The starting design is a nanobody modelled against the ascorbate-specific PTS system EIIA component from Lactobacillaceae.

Target sequence: MSDTLEITPQEIQLNATASNWEDAIKVASKPLVDSNRITDAYVNNMIESVKKLGPYIVIAPGLALGHARPSEAVKETSFAITTFQNGIKFGNKDNDPVDLVVILASTSDTAHLSLLQKIVTFLNDSKNLDTLRGATTHADAVLIANKINGGNQHESS

Starting nanobody: EVQLVESGGGLVQPGGSLRLSCAASGYFFSLQPMGWYRQAPGKGREFVAAIYGPSITKYADSVKGRFTISRDNSKNTVYLQMNSLRAEDTAVYYCAATLYLDDRFDYWGQGTQVTVSS

Modelled complex:
Amino acid sequence: MSDTLEITPQEIQLNATASNWEDAIKVASKPLVDSNRITDAYVNNMIESVKKLGPYIVIAPGLALGHARPSEAVKETSFAITTFQNGIKFGNKDNDPVDLVVILASTSDTAHLSLLQKIVTFLNDSKNLDTLRGATTHADAVLIANKINGGNQHESS
Amino acid sequence: EVQLVESGGGLVQPGGSLRLSCAASGYFFSLQPMGWYRQAPGKGREFVAAIYGPSITKYADSVKGRFTISRDNSKNTVYLQMNSLRAEDTAVYYCAATLYLDDRFDYWGQGTQVTVSS
Repeated sequence: MSDTLEITPQEIQLNATASNWEDAIKVASKPLVDSNRITDAYVNNMIESVKKLGPYIVIAPGLALGHARPSEAVKETSFAITTFQNGIKFGNKDNDPVDLVVILASTSDTAHLSLLQKIVTFLNDSKNLDTLRGATTHADAVLIANKINGGNQHESS
Repeated sequence: EVQLVESGGGLVQPGGSLRLSCAASGYFFSLQPMGWYRQAPGKGREFVAAIYGPSITKYADSVKGRFTISRDNSKNTVYLQMNSLRAEDTAVYYCAATLYLDDRFDYWGQGTQVTVSS
């Protein structure tokens, strides 16, 4: 069975809350933990890497890409998207506060690169960012999932 | 796939300077931890410097204050500015990269020779 780099509304959380950056990573990971695509060990790996190396996962204003190395703690290549009601300080002077956390989990380097490319392409479009940050309903999550799975192609005029 | 190409090595006198470059290809260069290692003849690879994200840097004690690692994301390039060079800095210098949030470097360049000799 080939890996599918698709997302469903169940992996999209809108207007979540978190008490700090560690909690934000835990909250953002919950859809993948609950569906047994990753374990709590993967969540801890991400947190420990940020503690050791600093908050370089905050790659753009308000955006963090949480990830760690493939291991037995990743059962299936997957990703989750979470928006937060308020900004969360990760300690990144240039890009804090964070209101959007994407969790990436990969079973291989090839899958990781493919997943990164898909997410970066989607998020590099400011219309997609605005849609995510303004989204509040399950119907919004369905539309976002469809857009990610279909890429950024527009209908021909 | 990640590919790393070093340049800028050469022969230099003690006290001199060299600037090494490492051109990388791949996505998320600005996230990608990158570093420099060196290997003198008959010795193991030794950590020199690393950069994590845009500005978090680490250095081996033997090079602190003399070497500076930096990156230019617009050129997908990491630099090692080496000042006050000493004979003990003579080595093949390797650029290294990883795709993840850790300090295990899995991707390596071919290396560039630095020779410090009077």

Numbering runs sequentially along each chain, with no antibody scheme, and mutated positions are always the binder's. CDR3 supplies much of the interface: its Y100 hydrogen-bonds to target D109, its D102 and D106 form salt bridges with target R69, and its D103 pairs with target K52. In CDR1, F28 rests on target L116 and V120, while Y52 of CDR2 meets target Y56. All structures and outcomes here are predictions, untested by experiment.

Q: Would you expect L to F at position 99, Y to D at 100 and D to F at 106 to help the binder engage the target?

A: No, they are predicted to hinder engagement, so the starting design stays. The variant cannot be placed reliably. It gives up the Y100 ring and the D106 charge that paired with target R69; either loss could matter, but this round does not separate the mutations.

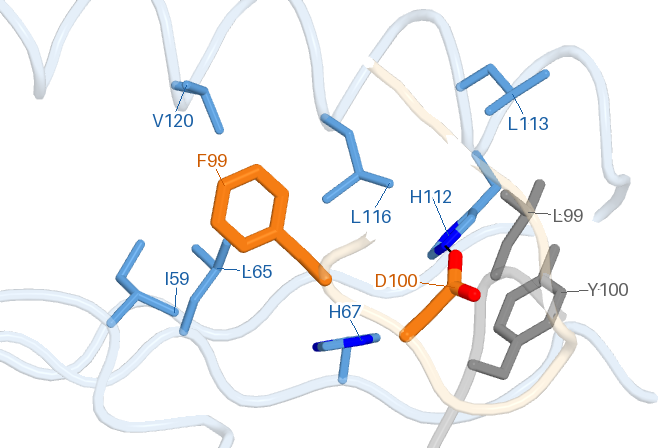
Y to D at position 100 and L to F at 99 near target H67, H112 and L113, with old side chains gray, new ones orange and target residues blue. Only one of the repeated predictions is pictured each time, with dashes for its possible hydrogen bonds; the text counts only contacts that most of the models share.

Q: I need a binder at least as good as the starting design. Does I to W at position 56 clear that bar?

A: Yes, it is predicted to surpass it, and becomes the best design so far. The CDR2 isoleucine only grazed target P55. Tryptophan packs against that proline and hydrogen-bonds to the backbone of target L53, suggesting that its broad ring and NH group both find a use.

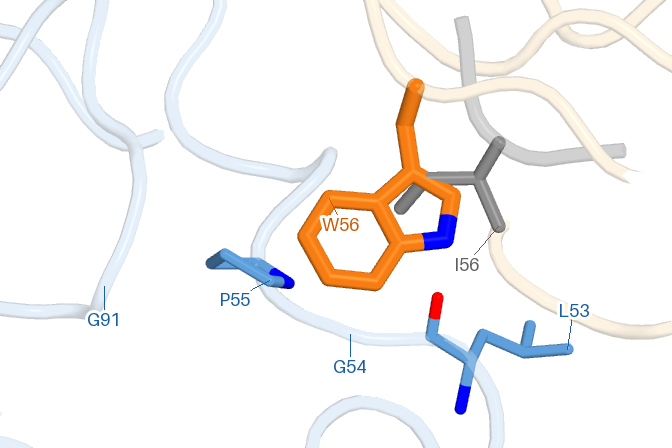
I to W at position 56, beside target L53, G54 and P55.

Q: Do G to L at position 53, W to Y at 56 and D to W at 106 impair binding?

A: Yes, predicted binding is severely impaired, and the mutations are dropped. No dependable pose emerges. Crowding where the small glycine approached target Y56 is one possible cause, and losing an acidic partner for target R69 is another.

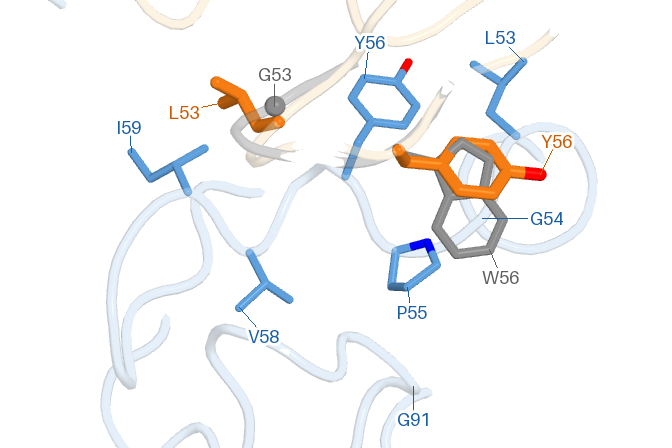
W to Y at position 56 and G to L at 53, laid onto the earlier design's pose near target L53, P55 and Y56.

Q: How would you characterise the effect of L to Y at position 99?

A: Neutral: predicted binding is about the same, and leucine stays. Both residues lie against target L113 and make a backbone hydrogen bond to target H112. The backbone bond to target H67 disappears here but appears at binder L101, so the ring seems to add little.

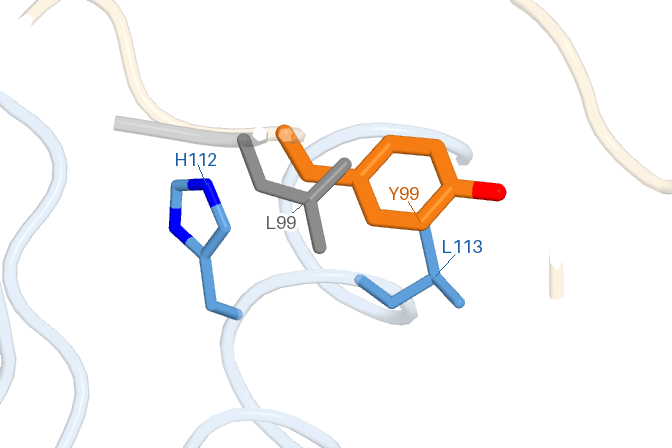
L to Y at position 99, with target H112 and L113.

Q: Can you tell me whether P to Y at position 33, L to H at 101 and D to T at 102 affect binding?

A: They seem to: modelled binding weakens, so none is kept. Binder Y33 reaches target H67, and binder H101 adds a hydrogen bond to the backbone of target G54. Threonine, however, cannot sustain the salt bridge from binder D102 to target R69. That loss may outweigh the added contacts.

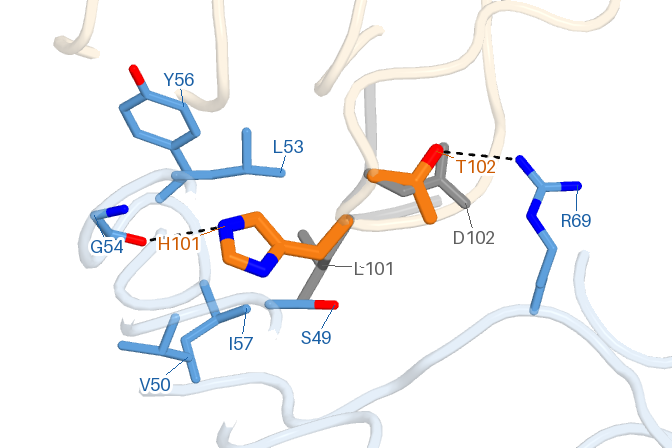
L to H at position 101 and D to T at 102, among target S49, G54, Y56 and R69.

Q: Would you expect L to D at position 99 to help engagement?

A: No, predicted engagement seems unaffected, and leucine again stays. Aspartate keeps the contact with target L113 and the backbone hydrogen bond to target H112. Since such different side chains perform alike, this position may work largely through its backbone.

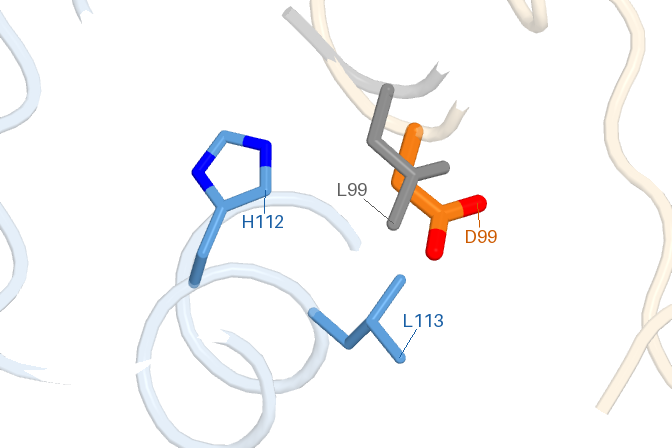
L to D at position 99, with target H112 and L113.

Q: Is a variant with W to I at position 56, K to Y at 58 and L to G at 101 at least as good as the best design so far?

A: Yes, it is predicted to be better, and all three mutations carry forward. The restored isoleucine loses tryptophan's hydrogen bond but lies against target G54, P55 and Y56. Where lysine scarcely reached the target, binder Y58 packs against target L53 and hydrogen-bonds to the backbone of target K52 and L53. Glycine gives up leucine's packing yet keeps the backbone bonds to target S49 and Y56. The new tyrosine plausibly offsets these losses, though it is not tested alone.

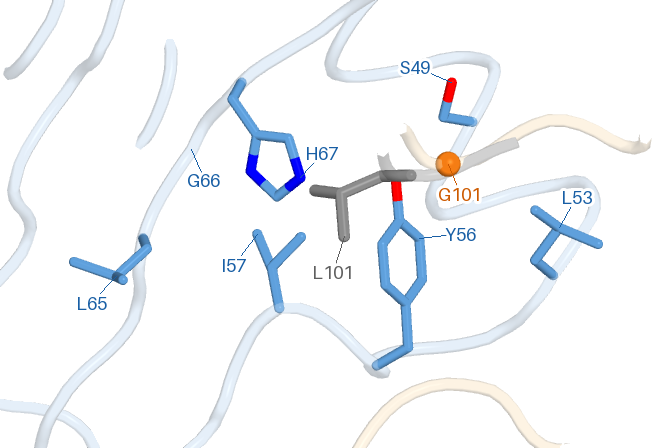
L to G at position 101, near target S49, Y56, I57 and H67.

Q: Do L to Y at position 99 and D to E at 103 impair binding?

A: No, they improve predicted binding, and both are kept. Binder Y99 gains a backbone hydrogen bond to target H67, while the longer E103 trades a salt bridge with target K52 for packing against target L53. Tyrosine at 99 was neutral earlier, which hints at a role for glutamate, but the surrounding design has since changed.

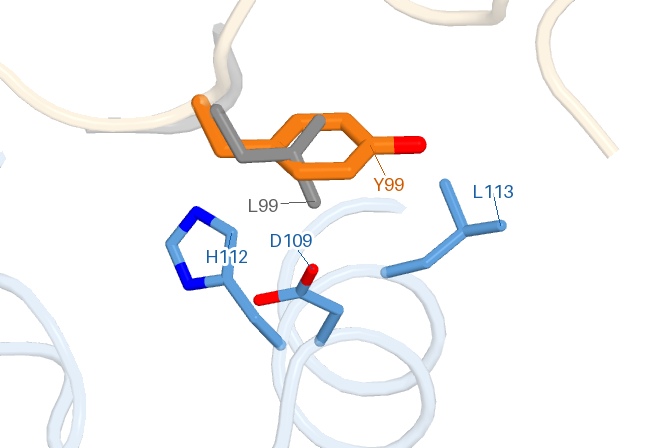
L to Y at position 99, beside target D109, H112 and L113.

Q: What is the effect of F to Q at position 28?

A: Unfavourable: predicted binding suffers, so phenylalanine stays. Its ring covers target L113, L116, Q117 and V120, a mostly hydrophobic helix face. Glutamine makes no lasting contact, probably because a polar amide gains little from that surface.

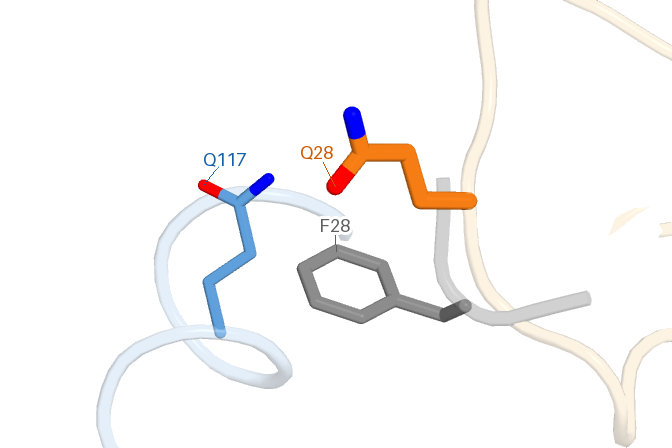
F to Q at position 28 near target Q117, with the old binder laid onto the new pose.

Q: Do F to N at position 28, Y to D at 58 and G to Y at 101 affect how the binder binds?

A: They seem to: computed binding weakens sharply, and all are discarded. With no trustworthy pose, the old contacts are the only guide. The variant removes the rings that met the target's helix around L116 and its L53, and adds bulk where the CDR3 backbone approaches target S49. Any of these could contribute.

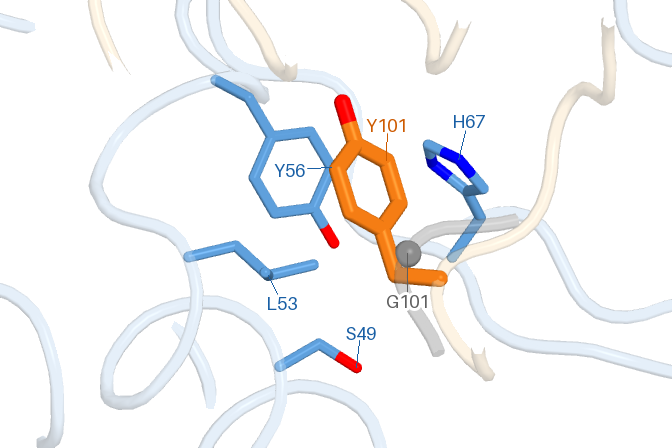
G to Y at position 101, near target S49, L53, Y56 and H67.

Q: Would you expect F to N at position 28, L to V at 31 and Y to F at 100 to help engagement?

A: No, they are predicted to hinder it greatly, and none is kept. Asparagine only brushes the helix that binder F28 covered, and the shorter valine keeps target I59 but loses target L65. Phenylalanine at 100 preserves the ring's packing but lacks the hydroxyl that bonded to target D109. The damage may be shared among these losses.

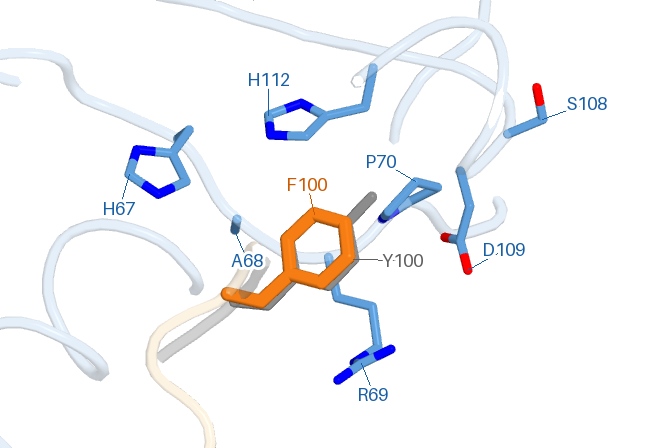
Y to F at position 100, among target A68, R69, P70, D109 and H112.

Q: I need to at least match the best design so far. Does G to Y at position 53 clear that bar?

A: No, it is predicted to fall far short, so glycine stays. Tyrosine skims target Y56, V58, I59, N92 and N95 without settling against any, and binder I56 loses its contact with target P55. CDR2 may need glycine's small size or backbone freedom to sit closely.

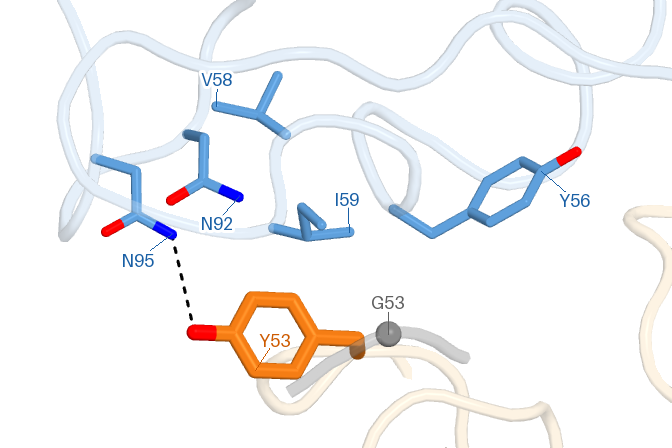
G to Y at position 53, near target Y56, V58, I59, N92 and N95.

Q: Do Y to L at position 100 and E to S at 103 impair binding?

A: Yes, predicted binding is heavily impaired, and neither is kept. The pose is uncertain, but leucine cannot offer tyrosine's flat ring or its hydrogen bond to target D109, and serine may be too short to reach target L53.

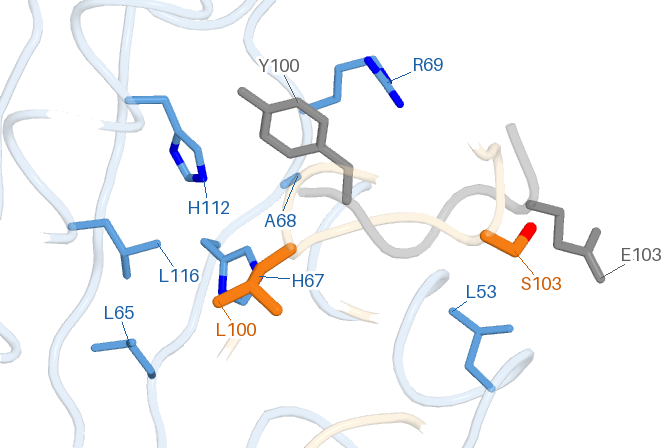
Y to L at position 100 and E to S at 103, with target L53, A68, R69 and H112.

Q: How would you characterise the effect of Y to P at position 27?

A: Favourable: predicted binding improves, and proline is carried forward. Both residues touch target L113, so the local contacts do not explain the gain. Proline may stiffen CDR1 beside binder F28. Elsewhere, binder E103 gains a salt bridge with target K52, although binder Y107 loses a hydrogen bond to target D109.

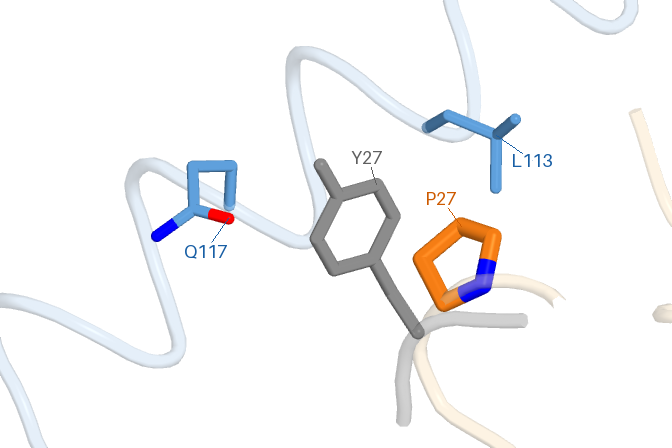
Y to P at position 27, beside target L113 and Q117.

Q: Can you tell me whether G to F at position 101 and E to L at 103 affect binding?

A: They seem to: modelled binding weakens greatly, and both are dropped. Phenylalanine packs against target Y56, I59 and H67 but loses glycine's backbone bonds to target S49 and Y56. Leucine forfeits the salt bridge with target K52. The binder shifts, and its F28 leaves target L116 and V120, suggesting that new packing in CDR3 comes at the expense of CDR1.

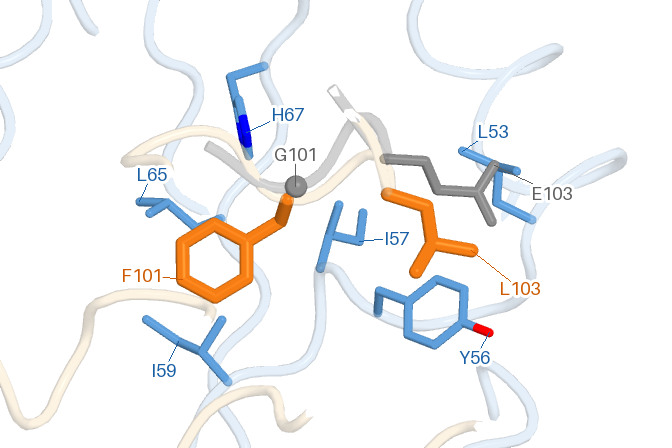
G to F at position 101 and E to L at 103 near target L53, Y56, I59 and H67, with the old binder laid onto the new pose.

The best design overall carries Y to P at position 27, K to Y at 58, L to Y at 99, L to G at 101 and D to E at 103. It is predicted to bind far better than the start, with a confidently modelled interface.

Final nanobody: EVQLVESGGGLVQPGGSLRLSCAASGPFFSLQPMGWYRQAPGKGREFVAAIYGPSITYYADSVKGRFTISRDNSKNTVYLQMNSLRAEDTAVYYCAATYYGDERFDYWGQGTQVTVSS

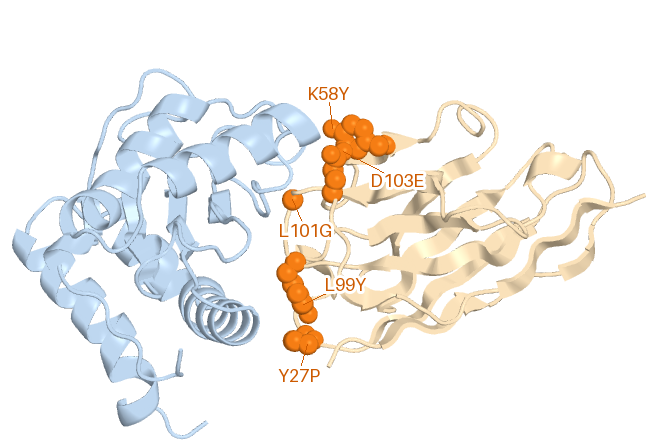
The final complex, with the target pale blue, the binder pale orange and side chains that differ from the start as orange spheres.

Against this target, the predictions favor aromatic anchors on the binder: F28 on the target's hydrophobic helix face, Y58 bonding to the backbone of target L53, and Y100 offering its hydroxyl to target D109. They also favor acidic binder residues, with D102 and D106 facing target R69 and E103 facing target K52. Of these, only F28 is tested alone; the others rest on contacts and combined mutations.

The models prefer proline at binder position 27 and glycine at 53, accept isoleucine or tryptophan at 56 depending on the neighbours, and tolerate varied side chains at 99. Glycine suffices at 101, where every variant bearing a ring fares worse, always alongside other mutations. They argue against polar replacements for F28, bulk at 53, and giving up the binder's Y100 or the acids that meet the target's positive charges.